Substitutions in a minibinder designed against phenol hydroxylase P5 protein

The target was the phenol hydroxylase P5 protein from Mycobacteriaceae.

Target sequence: MLADKHSITVEPSGIELEVHDGETIMGAALRAGYRWPSLCGGDGTCSICWVEVLSGGRRLSEAGPAERDTLELVPALVRRTRVVRLACQARVQGDVRVRKTGVKPRTSGVSEAPD

Starting binder sequence: SMEALLRNPRFLRRLRRRLIRLMREIFRARGEFVNEDEVREFQELLELSTGRQNMRILMILEKELRKARAAARAAANQ

Predicted complex (target, then binder):
């Protein structure tokens, strides 16, 4: 059987997500019951889901033209000093480590009896 | 002109505050909460962004808010 299950480590939270081959970073998080910051619903038209890739950038699918255009919304300084992808577009093809704040279990902070 | 407005610090401050409010409104329309770390990250990014980038983001977020409100209305009708 394949040992093709990949993992995403999300910093600084330390969350580890199991990924099926071909899933996007955001898709894997949502399937696992997490909330990923996004304002375009995963359409790849806003930059809010953007993520810094800490390691494994070559194990993500190549950015298409639409993703590259949307990434121009990220400031030039950030794009020059960090590896940046859209979590809703980048498909995982091997283990990666990424940085994104605000990734939380969906039940956290939205419980029926919030504190 | 629009270019002159995009260089005006007062206008940019108002634009960025409006963008933050739009972010919160979109999450609320979807029935989601956004934590303050997400807001701070977005605000930090906007401050590094050009006024032209901020205006592109504004047009996108206004569209997304309309979509979120329409979806909420459709769900309420079920």
């Amino acid at each position: 059987m394949l040992a093709d299950k990949h993992s995403i480590t999300v910093e600084p939270s330390g969350i580890e997500l199991e990924v099926h081959d071909g899933e996007t970073i955001m898709g894997a998080a949502l399937r696992a019951g997490y909330r990923w910051p996004s304002l375009c619903g995963g359409d790849g038209t806003c930059s809010i889901c953007w993520v810094e890739v800490l390691s494994g950038g070559r194990r993500l699918s190549e950015a298409g033209p639409a993703e590259r255009d949307t990434l121009e919304l990220v400031p030039a300084l950030v794009r020059r000093t960090r590896v940046v992808r859209l979590a809703c577009q980048a498909r995982v093809q091997g283990d990666v480590r990424v940085r994104k704040t605000g990734v939380k279990p969906r039940t956290s902070g939205v419980s029926e009896a919030p504190d | 002109s629009m270019e002159a407005l995009l260089r005006n610090p007062r206008f940019l401050r108002r634009l960025r505050r409006r963008l933050i409010r739009l972010m919160r409104e979109i999450f609320r329309a979807r029935g989601e909460f956004v934590n303050e770390d997400e807001v701070r990250e977005f605000q930090e990014l906007l401050e590094l962004s050009t006024g032209r980038q901020n205006m592109r983001i504004l047009m996108i977020l206004e569209k997304e808010l309309r979509k979120a409100r329409a979806a909420a209305r459709a769900a309420a009708n079920q």

All structures and effects described here were computed, and none was measured in an experiment.

Trial 1 combined L45I in binder helix 3 with K67R in helix 4, and predicted binding was essentially unchanged. Ile45 lay against target Trp50 and Pro75 as leucine had, and Arg67 preserved the salt bridge to target Asp43. Although binder Glu41 lost its salt bridge to target Lys100, these conservative exchanges appeared to be tolerated. The starting design remained the parent sequence.

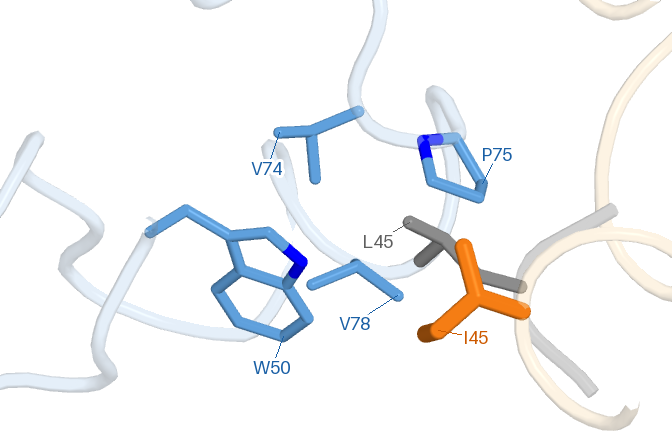
L45I beside target Trp50 and Pro75, with the old side chain in gray, the new one in orange and target residues in blue. Each close-up shows one of several predicted models, with close polar atoms joined by dashes; the discussion ignores those that don't recur across predictions.

Trial 2 made L61F in helix 4, and predicted affinity was higher. Leu61 had contacted only target Leu39, whereas Phe61 also reached Ile48. The larger ring probably covered this hydrophobic patch more completely. The variant became the parent sequence.

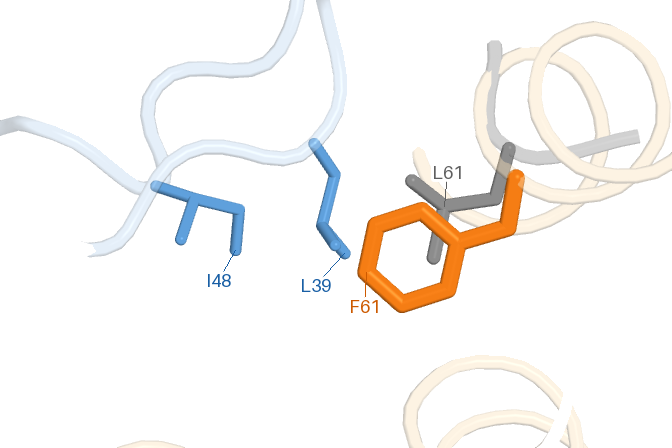
L61F with target Leu39 and Ile48.

In trial 3, F42K in helix 3 accompanied E64S in helix 4, and computed binding went down. Lys42 only grazed target Ile48, where phenylalanine had rested. Ser64 hydrogen-bonded to the backbone of target Leu39 and removed a like charge near Asp43, but gave up Cys40. Binder Met23 also lost target Leu39. Reduced packing or a charge beside Ile48 may have been responsible, but the substitutions were not tested separately. Neither was kept.

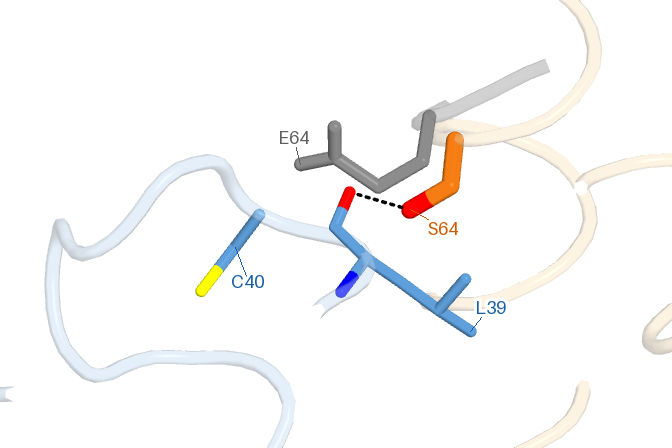
E64S with target Leu39 and Cys40.

Trial 4 introduced R56K and I57V in helix 4, giving a variant predicted to bind more weakly. Lys56 stayed against target Leu73 but lacked arginine's salt bridge to Asp69, and the shorter Val57 scarcely reached Leu73. Either loss could explain the result, and the pair was discarded.

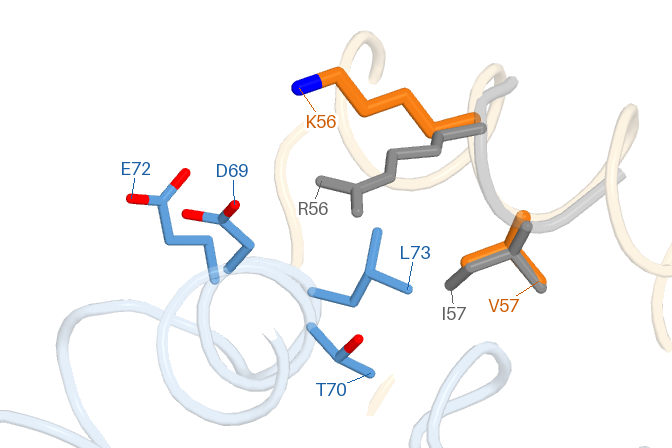
R56K and I57V near target Asp69 and Leu73.

Trial 5 paired F42Q with I57K, and predicted binding was much stronger. Lys57 maintained the contact with target Leu73, presumably through its long aliphatic stem, while Gln42 kept little of phenylalanine's contact with target Ile48. Binder Glu38 now reached Ile48, and binder Phe27 lost target Leu39. These changes did not readily explain so large a gain, and neither substitution could be credited alone. Both entered the parent sequence.

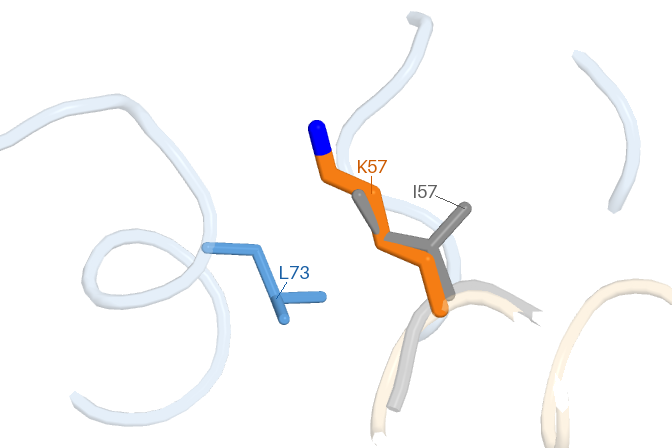
I57K with target Leu73.

Trial 6 placed L48Y in helix 3, with a neutral predicted effect. Tyrosine extended the contact from target Pro75 to Leu77. Elsewhere, binder Met23 and Phe33 lost target Leu39 and Val110, respectively, and binder Glu41 lost its hydrogen bond to target Thr101, possibly offsetting the gain. Leu48 was retained.

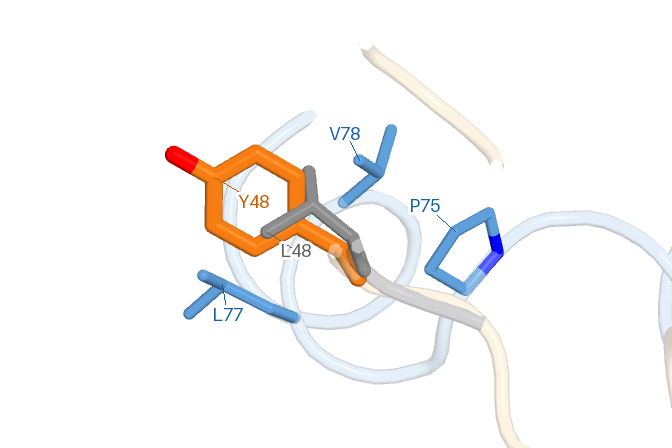
L48Y with target Pro75, Leu77 and Val78.

With F27M in helix 2 and E38A in helix 3, tested in trial 7, computed binding went up. Met27 settled against target Leu39, whereas Phe27 had no stable partner in the parent sequence. Ala38 kept target Pro37 but relinquished Ile48, which binder Met23 now reached. Binder Asp37 and Glu41 also gained packing against target Lys104 and Trp50, respectively. A flexible methionine and a small, uncharged alanine may together have let the helices fit this nonpolar surface more closely. Both were carried forward.

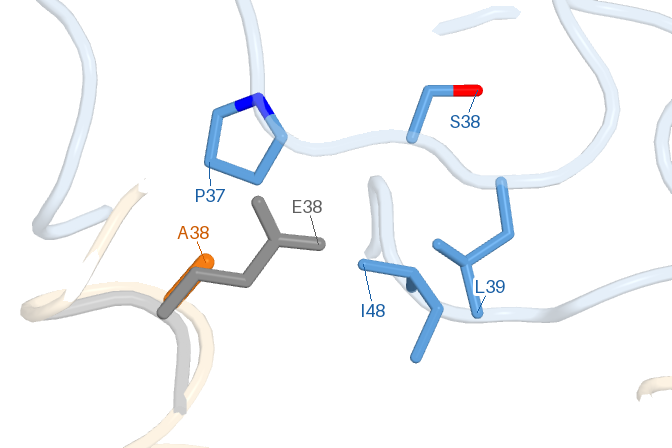
E38A near target Pro37, Leu39 and Ile48.

Trial 8 made F33V in the loop between helices 2 and 3, and predicted affinity stayed about the same. Valine lost the ring's contacts with target Glu112, Ala113 and Pro114, but the backbone hydrogen bond to Arg35 persisted. Packing against the target's C-terminal tail therefore seemed to contribute little. The substitution was not adopted.

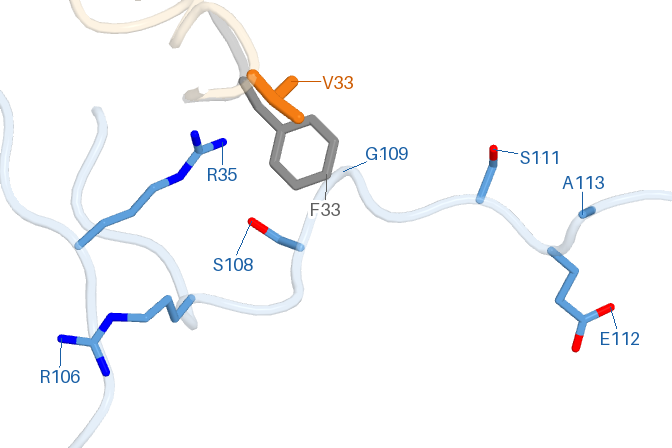
F33V near target Arg35, Glu112 and Ala113.

Trial 9 tested F33N, which left computed binding level. The polar asparagine likewise shed the tail contacts and kept the bond to target Arg35, as might be expected of an interaction made through the backbone. Phe33 stayed in the parent sequence.

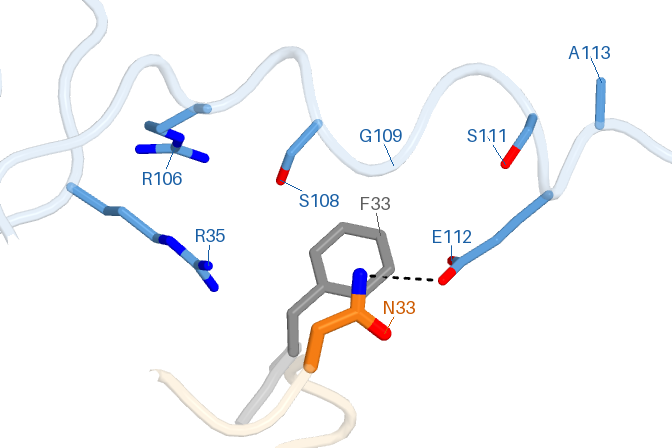
F33N near target Arg35, Glu112 and Ala113.

L45E, in trial 10, had no clear predicted effect. Glu45 preserved leucine's contacts with target Trp50 and Pro75 and added a hydrogen bond to Trp50. Binder Asn35 gained target Lys104, while binder Met23 lost Ile48 and binder Asp37 lost packing against Thr101 and Gly102. The new bond may only have balanced these losses and the cost of partly burying a charge. The variant was set aside.

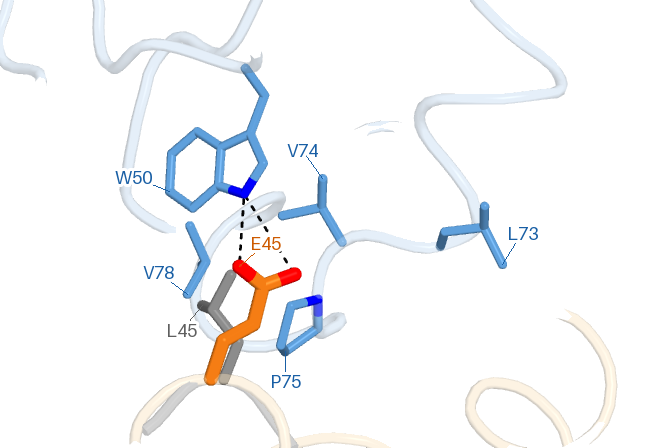
L45E near target Trp50 and Pro75.

Trial 11 combined F33E in the loop with N54Q in helix 4, and predicted binding was comparable to that of the parent sequence. Glu33 retained only the backbone hydrogen bond to target Arg35. Neither amide at binder position 54 engaged the target consistently, which probably made that exchange unimportant. Neither substitution was kept.

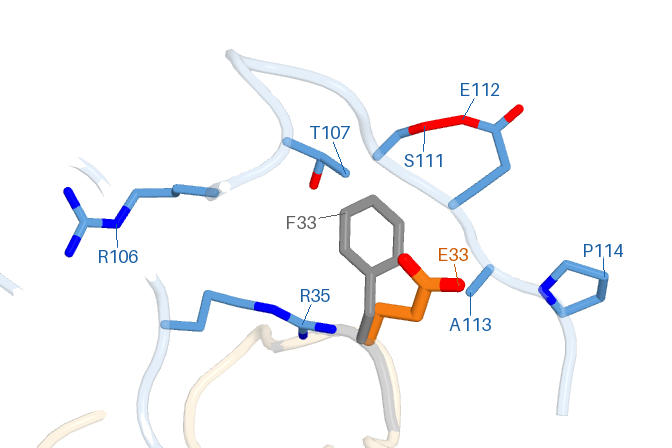
F33E near target Arg35, Glu112 and Pro114.

In trial 12, F33E was paired with L58R in helix 4, and predicted affinity hardly moved. Here Glu33 merely brushed target Arg35 and Thr107, suggesting that even the backbone hydrogen bond was dispensable. Binder position 58 made no lasting target contact as leucine or arginine. The parent sequence was retained.

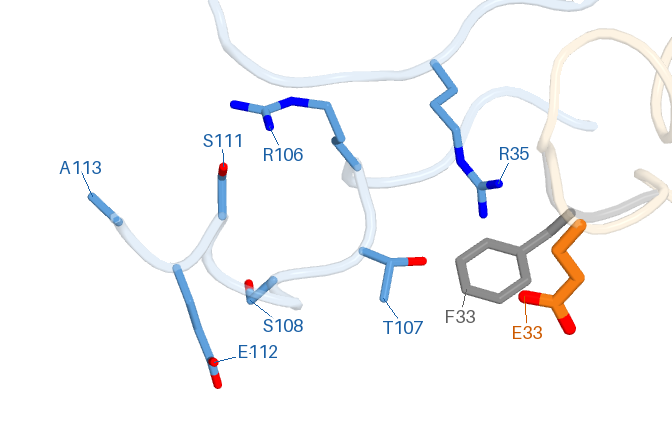
F33E near target Arg35 and Thr107.

Trial 13 repeated L48Y, now alongside Met27 and Ala38, and the predicted effect was neutral. Tyr48 again added target Leu77 to Pro75, and binder Asn35 and Ile60 gained target Lys104 and Thr45, respectively. With no offsetting losses this time, the simpler inference was that covering Leu77 offered little. Tyrosine was not carried forward.

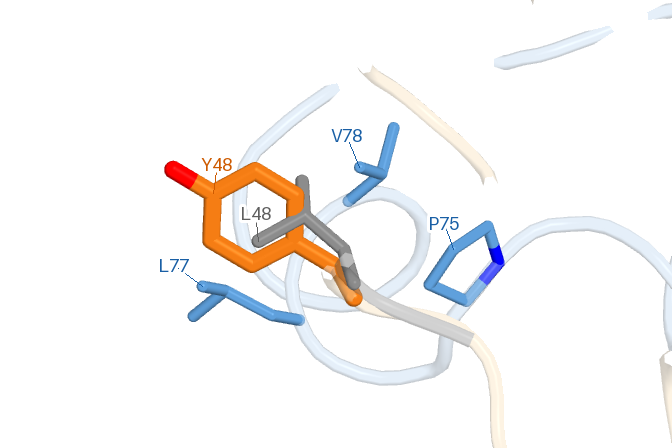
L48Y beside target Pro75 and Leu77.

Trial 14 introduced D37Y and E41Y in helix 3, and predicted affinity was lower. Asp37 had formed a salt bridge with target Lys104, and Glu41 had paired with target Lys100 while hydrogen-bonding to Trp50 and Thr101. The tyrosines still lay against this surface, Tyr37 at Gly102 and Lys104 and Tyr41 at Trp50 and Thr101, but made none of those polar interactions. Neutral rings were probably a poor replacement for carboxylates beside the lysines, and both acids were retained.

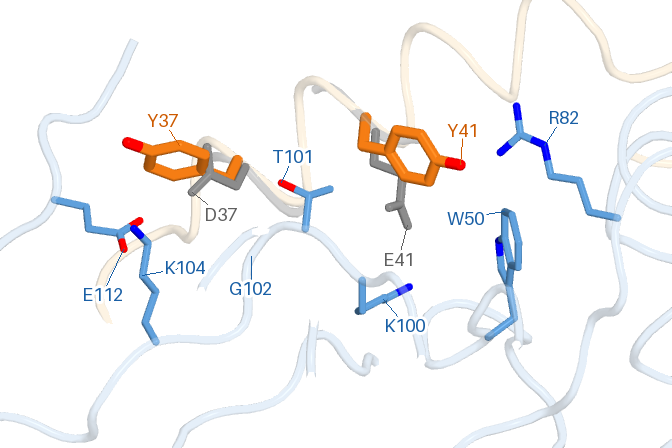
D37Y and E41Y near target Trp50, Lys100, Thr101 and Lys104.

Trial 15 made L45M, with little change in computed binding. Methionine reached target Val78 in addition to Trp50 and Pro75, while binder Glu41 lost its hydrogen bond to Trp50. Every residue tried at position 45 had contacted Trp50 and Pro75, which may account for its tolerance. Leucine was kept.

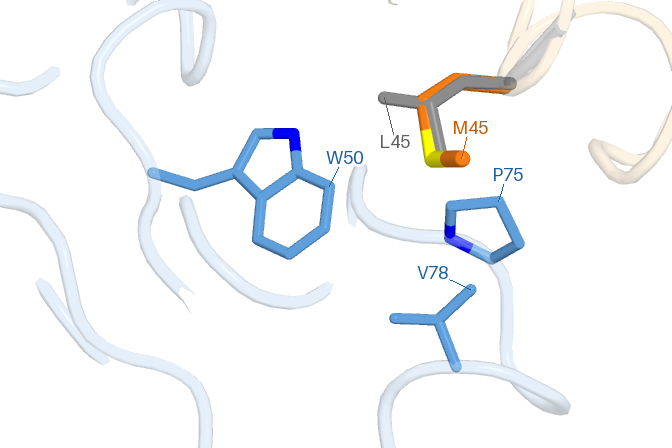
L45M with target Trp50, Pro75 and Val78.

The trial 16 variant, I60V in helix 4, was predicted to bind about as tightly as the parent sequence. Valine still met target Cys46, so isoleucine's extra carbon was apparently unnecessary there. The substitution was not adopted.

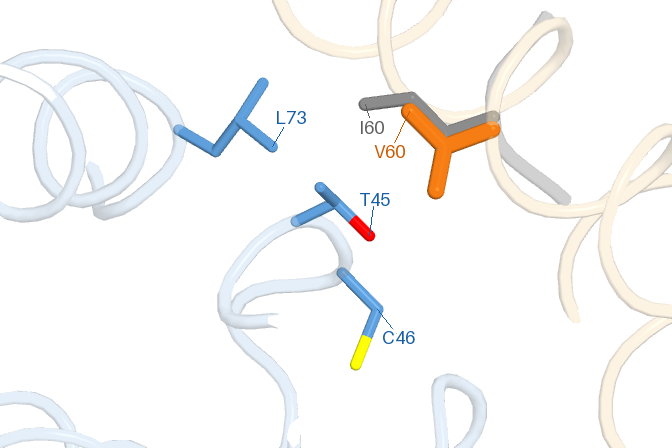
I60V with target Thr45, Cys46 and Leu73.

Trial 17 combined E41H in helix 3 with F61I in helix 4, and the predicted effect was negative. His41 touched target Trp50 and Thr101 without glutamate's hydrogen bonds or its salt bridge to Lys100. Ile61 held target Leu39 but not Ile48, and binder Met23 and Met27 lost Ile48 and Leu39, respectively. New contacts at target Lys104 and Thr45 evidently did not compensate. The result agreed with trials 2 and 14, although the cost could not be divided between the substitutions. Both were dropped.

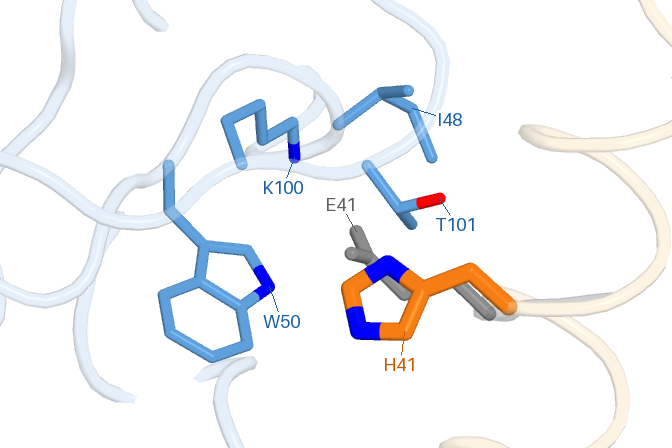
E41H near target Trp50, Lys100 and Thr101.

Trial 18 tested F33S, and predicted binding held steady. Serine kept the backbone hydrogen bond to target Arg35 and added another to that residue, with which binder Glu32 now formed a salt bridge. The tail contacts disappeared, as did packing between binder Asp37 and target Lys104. Extra polar bonds in this loop seemed to bring no net benefit, and the parent sequence stood.

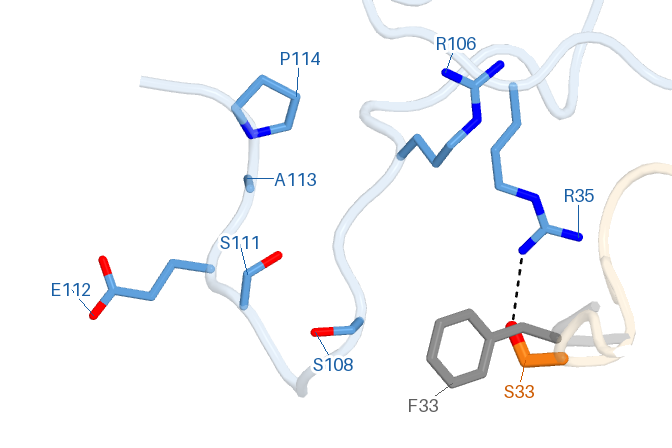
F33S near target Arg35, Glu112 and Pro114.

In trial 19, D37S and L48W in helix 3 left predicted affinity about the same. Ser37 kept target Thr101 but lost Gly102 and the salt bridge to Lys104. Trp48 spanned target Pro75 and Leu77, as tyrosine had, and binder Ile60 gained target Thr45. Unless this added packing masked a loss, the Asp37 salt bridge was dispensable, pointing to Glu41 as the more important acid in trial 14. Neither substitution was kept.

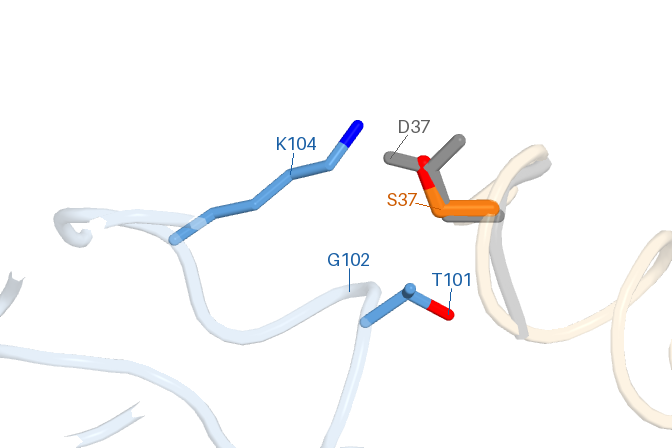
D37S with target Thr101, Gly102 and Lys104.

The best design overall was that of trial 7. It carried F27M, E38A, F42Q, I57K and L61F and was predicted to bind much more tightly than the starting design, with a confidently modelled interface.

Final binder sequence: SMEALLRNPRFLRRLRRRLIRLMREIMRARGEFVNEDAVREQQELLELSTGRQNMRKLMIFEKELRKARAAARAAANQ

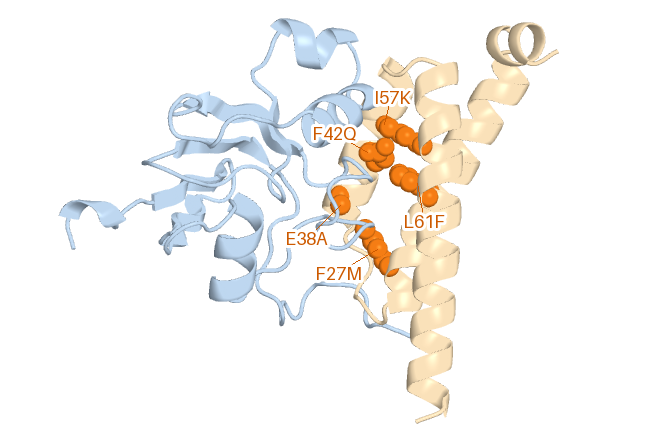
The final complex, with the target in pale blue, the binder in pale orange and side chains that differ from the start as orange spheres.

The predictions favored hydrophobic coverage of target Leu39 and Ile48 by binder Met23, Ile26, Met27 and Phe61, with the aromatic ring at position 61 the only gain isolated by a single substitution. Beside this patch, binder Arg30, which was never varied, hydrogen-bonded to the target backbone. The predictions also favored glutamate at position 41, facing target Trp50, Lys100 and Thr101, arginine at 56 for target Asp69, and the long side chain of lysine at 57 against target Leu73, together with a small residue at 38 and a neutral amide at 42. All of these latter preferences rested on paired substitutions.

Binder positions 33, 45, 48 and 60 tolerated the replacements tried, and added contacts with target Arg35, Leu77 or Val78 brought no predicted advantage. The combinations to avoid were those that replaced Glu41 with a ring, removed the aromatic side chain at 61, shortened residues 56 and 57 together, or paired lysine at 42 with serine at 64.